A nanobody against an EthD domain

The binder, a nanobody, covers a helical stretch of an EthD domain-containing protein from Sphingomonadaceae, along with an adjoining loop and nearby strands. This surface mixes hydrophobic side chains with both acidic and basic ones. Every structure and binding effect here is inferred by computation, and none has been observed.

The target sequence: MMFKVMWLMKRKAGTSMQDLIDYYESTHSVLGAKLFKENNFRPVKYMRKYLHPMGDPMSEGENSRETEPEYDVAMEMWFHSREDFDRLVEFASSEAVADMIIADERRFLDRERRAVFILEEHETHFG

The starting nanobody: QVQLVESGGGLVQPGGSLRLSCAASRSLLFVLEMGWYRQAPGKERESVASHRRGSPPNYADSVKGRFTISRDNAKNTVYLQMNSLKPEDTAVYYCTTSSLLGDSTSWGQGTQVTVSS

Backbone model:
Amino acid sequence: MMFKVMWLMKRKAGTSMQDLIDYYESTHSVLGAKLFKENNFRPVKYMRKYLHPMGDPMSEGENSRETEPEYDVAMEMWFHSREDFDRLVEFASSEAVADMIIADERRFLDRERRAVFILEEHETHFG
Amino acid sequence: QVQLVESGGGLVQPGGSLRLSCAASRSLLFVLEMGWYRQAPGKERESVASHRRGSPPNYADSVKGRFTISRDNAKNTVYLQMNSLKPEDTAVYYCTTSSLLGDSTSWGQGTQVTVSS
């Protein structure tokens, strides 16, 4: 029933994880939420999940240190339907809106390091 | 990166029609702009048609009224309908897309269109 999408994204070169969090939370996500509200888009969820590396416990020597992660943030949006998601993408892809989104993303993201997925969830319920 | 594969080219007589297809390896949902370019032997590659989402399509003056760009999101395919073909339309035709999700323009490998008697 719920339609869930995940974007994996990498921060702009030369910036820290804290720089990413600060800009995304204070500026980009706020502008996004405003655009959604003003244009009658109501995602069920709009979440930013920042990915902090966890060492590899099976490694030796300097071995607990993980290689530089491919992505720094997993952003999820949840919708009541695929149709609601498609309408949002159509809006975001219109000329003026797309230009604004692209310009803002260039301030804090590496736009060439991104992957987008539709999520298929399977759950074990432990009662 | 999206991969683009053109098809539908061939040999056609003047006044004929062809429809070029461009199959994309990924969904067109995020595509901001799609386009067709062509390159005749010894000439620079030129834009033939382009369509940025939310705006009218643009066409080279030499093809206006004869060519139509379109897309089918369900099939992940971009089209160029070419009517009233002329010998001057002879070229290798390339499909392009640009995406909301990245800065690079994707290009196909091309399909040959030859218009002659």
């Amino acid at each position: 029933m719920m339609f869930k999408v995940m974007w994996l994204m990498k921060r702009k070169a030369g910036t820290s994880m804290q720089d990413l969090i600060d800009y995304y939370e204070s500026t980009h996500s706020v502008l996004g939420a405003k655009l959604f509200k003003e244009n009658n888009f109501r995602p069920v969820k709009y979440m930013r999940k920042y990915l902090h590396p966890m060492g590899d416990p099976m490694s030796e020597g300097e071995n607990s240190r993980e290689t530089e992660p491919e992505y720094d943030v997993a952003m999820e949006m949840w919708f009541h339907s695929r149709e609601d998601f498609d309408r949002l993408v159509e809006f975001a892809s219109s000329e003026a809106v797309a230009d604004m989104i692209i310009a803002d993303e260039r301030r804090f993201l590496d736009r060439e390091r991104r992957a987008v997925f539709i999520l298929e969830e399977h759950e074990t319920h432990f009662g | 990166q999206v991969q683009l594969v053109e098809s539908g080219g061939g040999l056609v007589q003047p006044g004929g029609s062809l429809r070029l297809s461009c199959a994309a390896s990924r969904s067109l949902l995020f595509v901001l702009e799609m386009g067709w370019y062509r390159q005749a032997p010894g000439k620079e590659r030129e834009s033939v048609a382009s369509h940025r989402r939310g705006s009218p399509p643009n066409y080279a003056d030499s093809v206006k009224g004869r060519f139509t760009i379109s897309r089918d999101n369900a099939k992940n395919t971009v089209y160029l309908q070419m009517n009233s073909l002329k010998p001057e339309d002879t070229a290798v035709y390339y499909c392009t897309t640009s995406s909301l999700l990245g800065d690079s323009t994707s290009w196909g490998q091309g399909t040959q269109v030859t218009v002659s008697s």

Numbering runs sequentially along each chain, without an antibody scheme. Every replacement is in the binder, and each variant is built from and compared with the working design, the best so far.

Is the Leu29→Val/Ser55→Gly variant predicted to be the better binder? No, it is predicted to be far worse, with no reliable docking arrangement. In CDR1, Leu29 rests against the target's Phe85, Asp86 and Val89, and the shorter valine may not reach them. In CDR2, glycine removes the hydroxyl of Ser55, a hydrogen-bond partner of the target's Glu95.

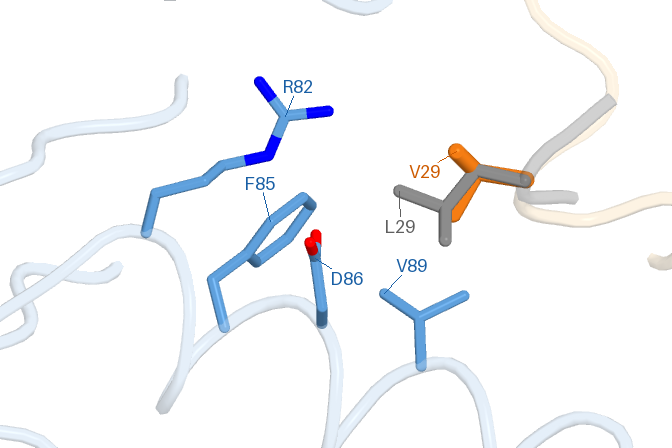
Leu29→Val laid onto the earlier pose near the target's Phe85, Asp86 and Val89, with the old side chain gray, the new one orange and target residues blue. Dashes in these pictures mark polar contacts in a single prediction; the text goes by what most predictions agree on, which may be fewer bonds.

Would Leu29→Met/Arg52→Ser/Leu100→Gly/Asp103→Ser strengthen the grip? No, the predicted grip is much weaker, and the model cannot place the binder with confidence. Serines cannot reproduce the salt bridges from Arg52 to the target's Asp99 or from Asp103 to its Arg106 and Arg111. Glycine also removes the CDR3 side chain lying on the target's Ala92 and Ala98.

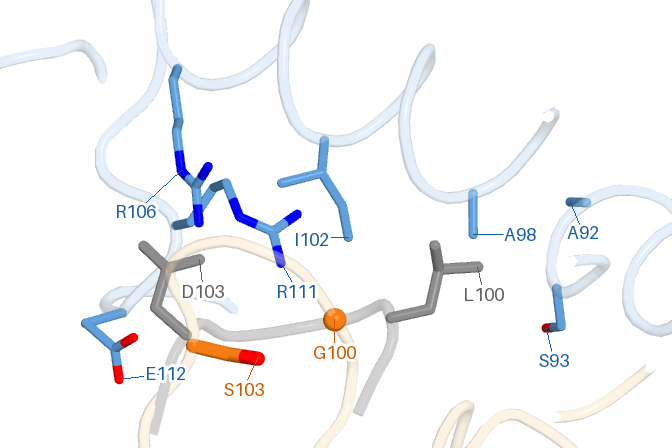
Asp103→Ser and Leu100→Gly laid onto the earlier pose, with the target's Ala92, Ala98, Arg106 and Arg111.

Better, worse or a tie: which fits Phe30→Leu/Arg52→Thr/Leu100→Asp/Leu101→Thr? Worse, by a wide predicted margin, and the pose is uncertain. Phe30 sits against the target's Trp7 and Val89, and Leu101 against its Arg114 and Val116. Shrinking both, putting a charge beside the target's alanines and giving up the Arg52 salt bridge could each contribute.

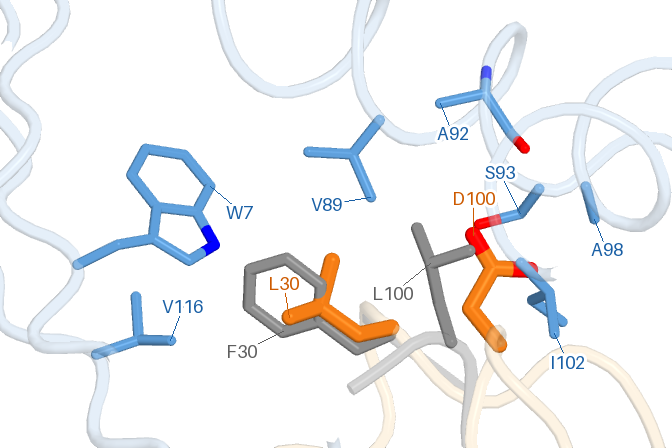
Leu100→Asp and Phe30→Leu laid onto the earlier pose, with the target's Trp7, Val89, Ala92 and Ala98.

Would passing over Leu29→Ile/Asp103→Glu mean missing a better binder? No, predicted binding falls steeply, and no dependable pose emerges. Both replacements keep the chemistry but change the shape. Isoleucine branches closer to the backbone beside the target's Phe85, and glutamate carries its charge farther out toward the target's arginines.

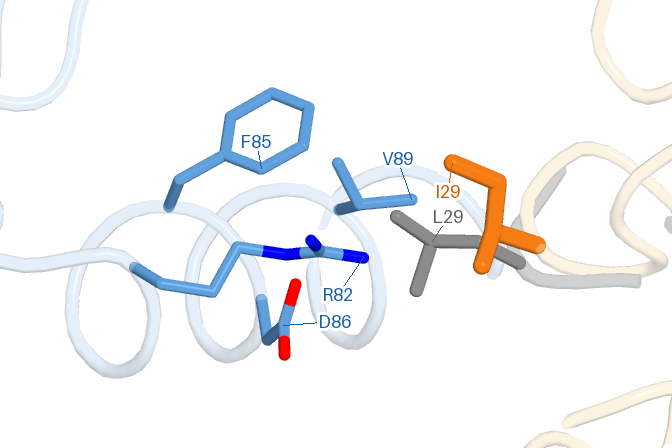
Leu29→Ile laid onto the earlier pose, with the target's Phe85, Asp86 and Val89.

Does Leu29→Trp/Phe30→Trp/Leu32→Met/Arg53→Gln come out ahead in the predictions? No, it falls far behind, without a settled position on the target. Adjacent tryptophans may crowd the patch around the target's Val89, while methionine alters the fit against its Ser93 and Ala98. Neutral glutamine cannot replace the salt bridge from Arg53 to the target's Glu90.

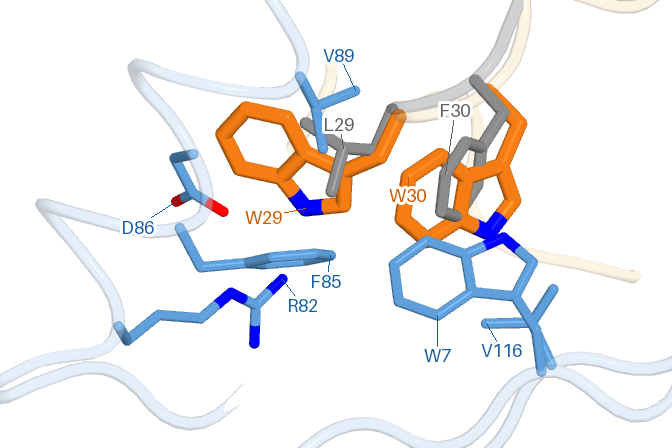
Phe30→Trp and Leu29→Trp laid onto the earlier pose, with the target's Trp7, Phe85 and Val89.

Would Leu29→Arg/Phe30→Asn/Ser55→Tyr/Ser104→Gly tighten the hold? No, the modelled hold is far weaker, and the placement is unreliable. Polar side chains probably suit the target's Trp7, Phe85 and Val89 poorly. The variant also gives up both serines, whose hydrogen bonds go to the target's Glu95 and Glu112.

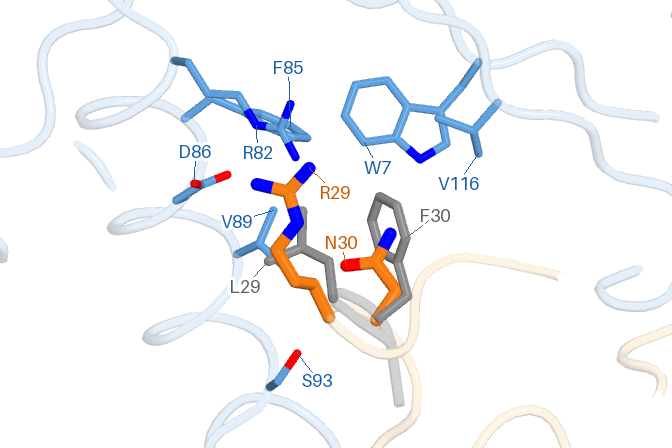
Phe30→Asn and Leu29→Arg laid onto the earlier pose, with the target's Trp7, Phe85 and Val89.

How should we tag Ser99→Val/Leu101→Trp: better, worse or tied? Worse, the prediction says. Binder position 99 only grazes the target's Arg111 either way. Trp101 keeps contact with the target's Arg114 and reaches Trp7 and Val89, but leaves Val116, while Asp103 settles against the target's Glu112. Touching more of the target need not mean fitting it better.

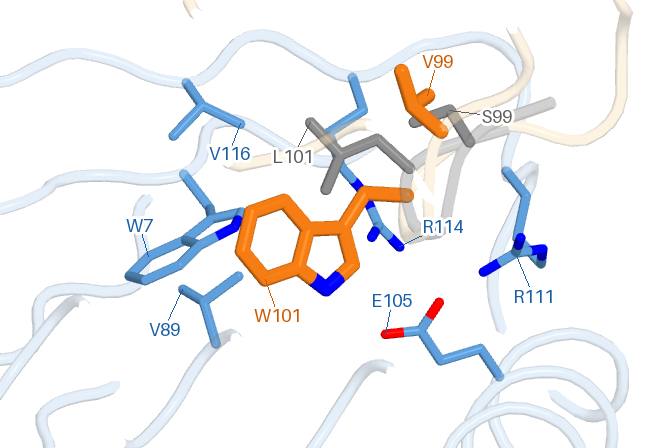
Leu101→Trp and Ser99→Val, with the target's Trp7, Val89, Arg111, Arg114 and Val116.

If we set Arg52→Gln/Leu100→Ile aside, do we lose a better binder? No, it is expected to bind much less well, and its pose is in doubt. Glutamine lacks the charge that pairs Arg52 with the target's Asp99. Isoleucine stays hydrophobic, but its branching may sit awkwardly against the target's Ala92 and Ala98.

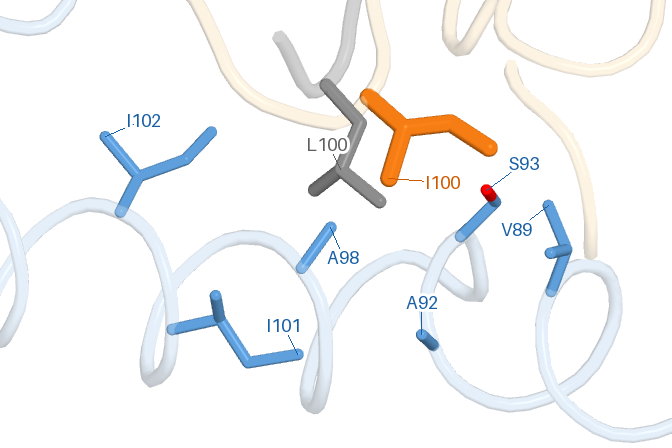
Leu100→Ile laid onto the earlier pose, with the target's Ala92, Ala98 and Ile102.

Is Phe30→Tyr/Arg53→Leu/Leu100→Tyr/Gly102→Ala predicted to improve on the working design? No, it ranks far lower, with no trustworthy model of the complex. The tyrosines bring hydroxyls and extra bulk to largely nonpolar contacts, and Leu53 cannot pair with the target's Glu90. Gly102 bonds to the target's Arg111 through its backbone, which alanine could in principle also do.

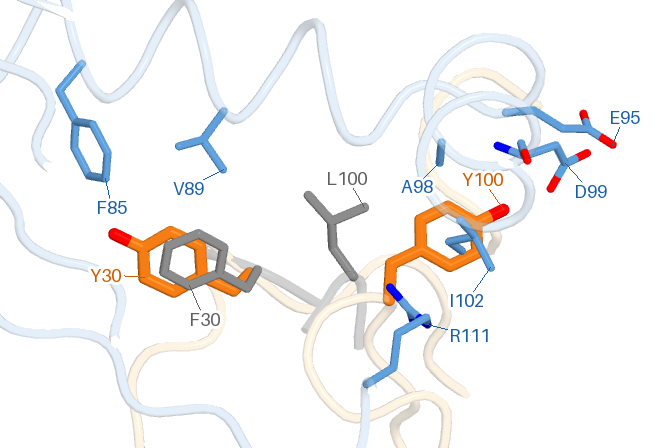
Leu100→Tyr and Phe30→Tyr laid onto the earlier pose, with the target's Phe85, Val89, Ala98 and Ile102.

Would Leu32→Ile/Gly102→Tyr strengthen the grip? Yes, predicted binding strengthens, and this becomes the working design. Ile32 meets the target's Ser93 and Ala98 just as leucine does. Tyr102 keeps the backbone bond to the target's Arg111, lies against Glu112 and Arg114, and hydrogen-bonds to the Arg114 backbone.

Elsewhere, Arg52 gains a hydrogen bond to the backbone of the target's Glu95, Leu100 reaches the target's Ile101, and the Leu101 backbone bonds to the target's Arg114. A ring that covers long side chains and also offers a hydroxyl is a plausible source of the gain, though neither replacement is tested alone.

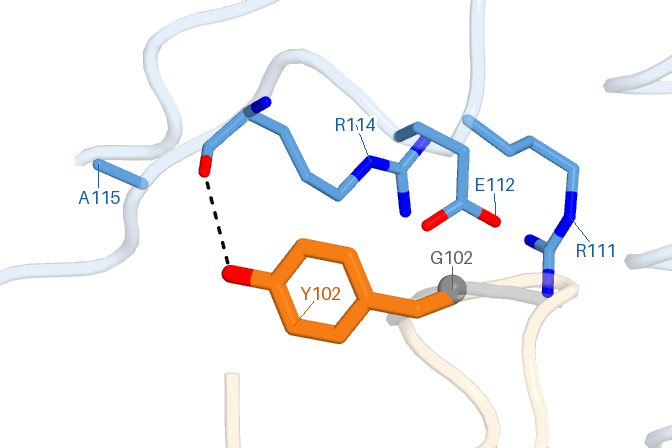
Gly102→Tyr, with the target's Arg111, Glu112, Arg114 and Ala115.

Is Ser55→Lys/Leu100→Arg/Leu101→Ile/Tyr102→His better, worse or level? It is predicted to be much worse, and the model finds no convincing way to dock it. Arginine puts a charge where Leu100 nestles among the target's Ala92, Ala98, Ile101 and Ile102. Histidine is shorter than tyrosine and may miss the backbone of the target's Arg114.

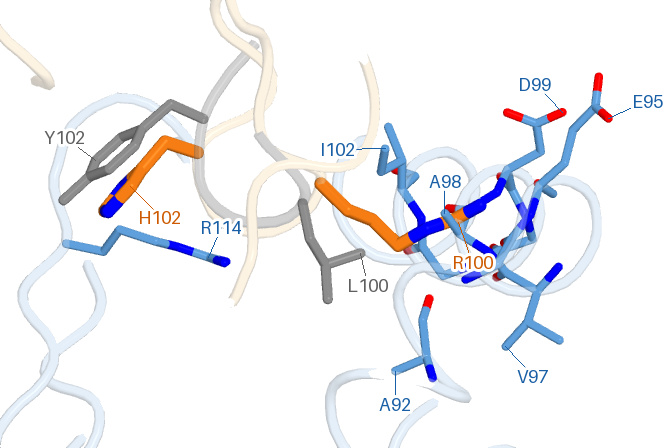
Leu100→Arg and Tyr102→His laid onto the earlier pose, with the target's Ala92, Ala98, Ile101, Ile102 and Arg114.

Would skipping Phe30→Leu/Leu101→Tyr cost us a better binder? No, computed binding drops sharply, leaving the arrangement unresolved. Leucine offers less surface than Phe30 to the target's Trp7. Tyrosine may be too bulky where Leu101 touches the target's Val116 and bonds through its backbone to Arg114.

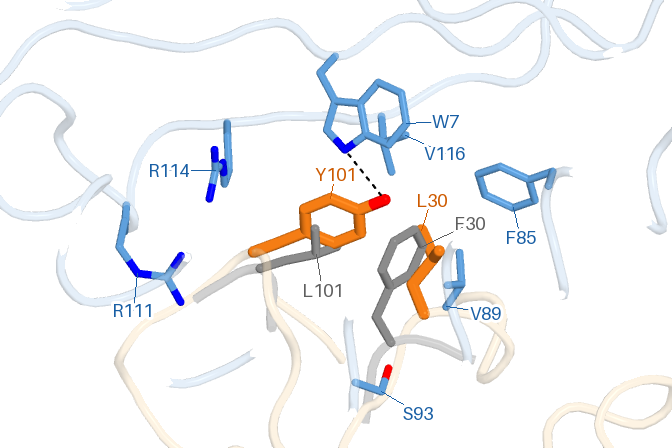
Leu101→Tyr and Phe30→Leu, with the target's Trp7, Val89, Arg114 and Val116.

Do the predictions prefer Arg53→His/Asp103→Glu? No, they rate it far worse. His53 trades the salt bridge with the target's Glu90 for hydrogen bonds. Glu103 still pairs with the target's Arg106 and Arg111 but loses the backbone bond to Glu112, and Arg52 loses its bond to the target's Glu95 backbone. With so much retained, the contacts only partly explain the size of the drop.

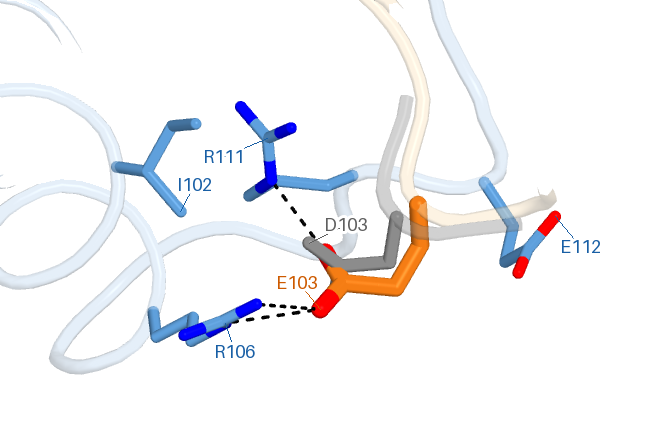
Asp103→Glu, with the target's Arg106, Arg111 and Glu112.

Would Ser99→Gln/Tyr102→Trp give a firmer hold? No, the predicted hold weakens. Gln99 stays at the fringe. Trp102 keeps the backbone bond to the target's Arg111 and the contact with Glu112, but loses tyrosine's packing and hydrogen bond at Arg114, suggesting that a ring alone is not enough. The Arg53 salt bridge and the Arg52 bond to the target's Glu95 backbone also disappear.

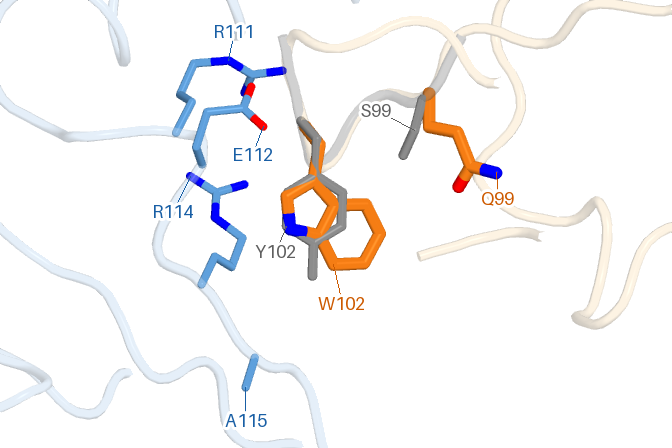
Tyr102→Trp and Ser99→Gln, with the target's Arg111, Glu112 and Arg114.

Where does Phe30→Leu/Leu101→Ile land: better, worse or even? Worse, and the predicted gap is large. Leu30 still touches the target's Val89 but no longer Trp7, whereas Ile101 keeps the backbone bond to the target's Arg114 and lies against both Arg114 and Val116. The missing aromatic contact is a likely cause, although Arg52 also loses its bond to the target's Glu95 backbone and Leu100 slips off the target's Ile101.

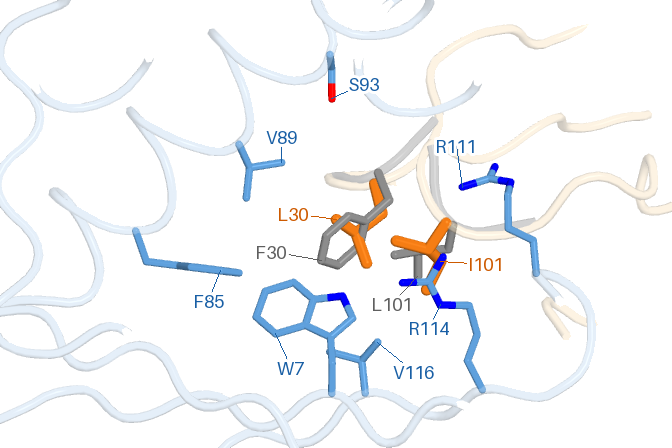
Leu101→Ile and Phe30→Leu, with the target's Trp7, Val89, Arg114 and Val116.

Would leaving out Arg53→Lys/Ser55→Gly/Ser98→Arg/Thr105→Pro mean missing a better binder? Yes, it is predicted to bind better, and it becomes the working design. Lys53 preserves the salt bridge to the target's Glu90 and the contact with Ser93, though both it and Gly55 give up hydrogen bonds to Glu95. Arg98 just brushes the target's Ile102, and Pro105 makes no lasting contact. Leu29 now reaches the target's Glu90, while Leu100 leaves the target's Ile101.

These contacts do not explain the gain, though proline might stiffen CDR3. Since Gly55 is tolerated here, Val29 looks the likelier liability in the first variant, allowing for the different background.

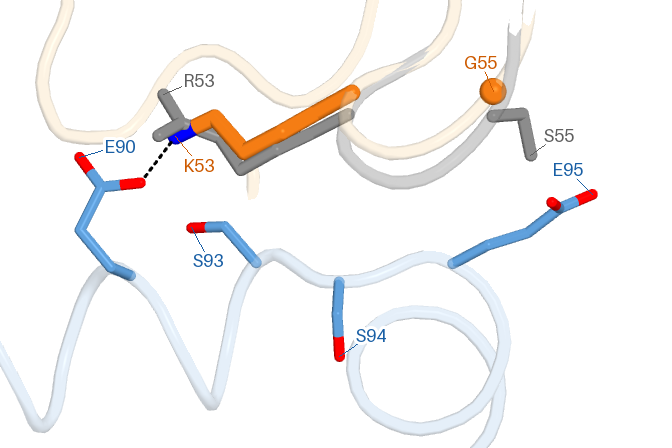
Arg53→Lys and Ser55→Gly, with the target's Glu90, Ser93 and Glu95.

Is Leu29→Ile/Ile32→Leu/Tyr102→His/Asp103→Ser the stronger binder in the model? No, it is predicted to be far weaker, with no secure pose. Position 32 merely returns to its starting residue. The other replacements reshape the contact with the target's Phe85, remove the hydroxyl reaching its Arg114, and take away the charge facing its Arg106 and Arg111.

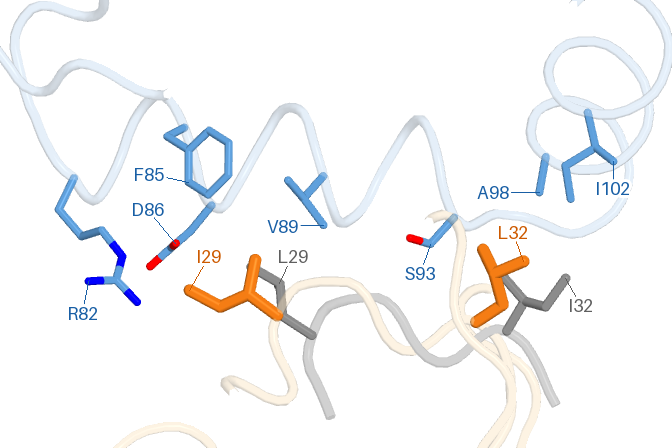
Leu29→Ile and Ile32→Leu, with the target's Phe85, Val89, Ser93 and Ala98.

Would Arg52→Tyr/Lys53→Leu/Tyr102→Gly/Ser104→His improve the grip? No, predicted binding suffers greatly, and the binder's position is unclear. CDR2 loses the charges that pair with the target's Asp99 and Glu90. In CDR3, glycine strips away the ring lying on the target's Arg114, and histidine may disrupt the Ser104 hydrogen bonds to its Glu112.

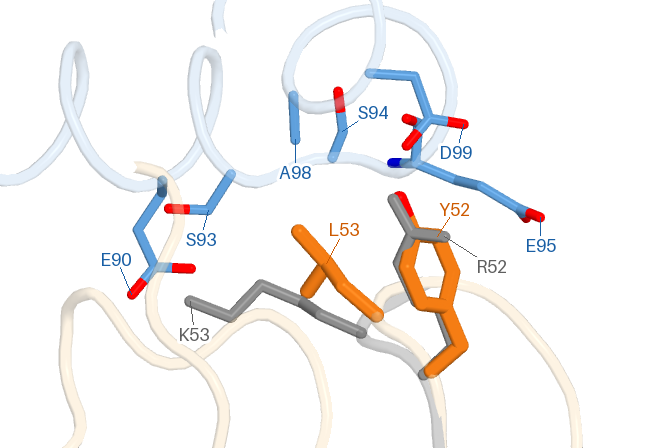
Lys53→Leu and Arg52→Tyr laid onto the earlier pose, with the target's Glu90, Ser93, Glu95 and Asp99.

The best design overall therefore carries Leu32→Ile/Arg53→Lys/Ser55→Gly/Ser98→Arg/Gly102→Tyr/Thr105→Pro. It is predicted to bind far better than the starting nanobody, with a confidently modelled interface.

Its sequence: QVQLVESGGGLVQPGGSLRLSCAASRSLLFVIEMGWYRQAPGKERESVASHRKGGPPNYADSVKGRFTISRDNAKNTVYLQMNSLKPEDTAVYYCTTRSLLYDSPSWGQGTQVTVSS

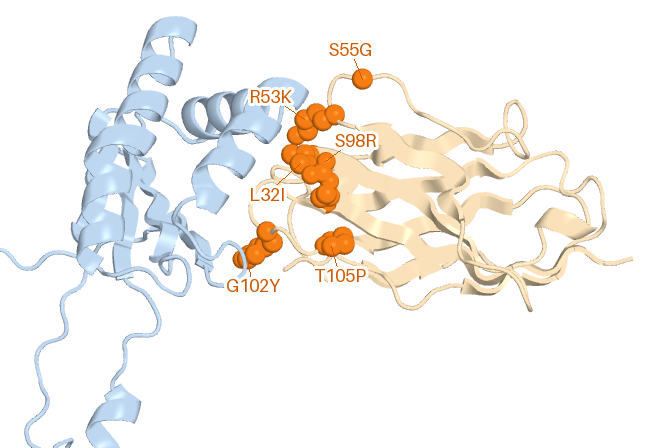
The whole final complex, with the target pale blue, the binder pale orange and side chains that differ from the start as orange spheres.

What, then, does this target want? Because replacements always come in groups, the lessons for single positions are inferences. The predictions favor closely fitted hydrophobic side chains: Leu29 on the target's Phe85 and Val89, Phe30 on its Trp7, Ile32 on its Ser93 and Ala98, Leu100 on its Ala92, Ala98 and Ile102, and Leu101 on its Val116.

They also favor matched charges, with Arg52 facing the target's Asp99, lysine or arginine at binder position 53 facing its Glu90, and Asp103 facing its Arg106 and Arg111. Along the target's stretch from Arg111 to Arg114, they favor CDR3 backbone hydrogen bonds, supported by the hydroxyl of Ser104 and the ring and hydroxyl of Tyr102. The hydrogen bond from Ser55 appears dispensable.

The predictions argue against neutralizing those charges, lengthening Asp103, or putting polar or oversized side chains on the hydrophobic patches. Even mild swaps deserve caution, since every variant that replaces Leu29, Phe30, Leu100 or Leu101 is predicted to bind less well.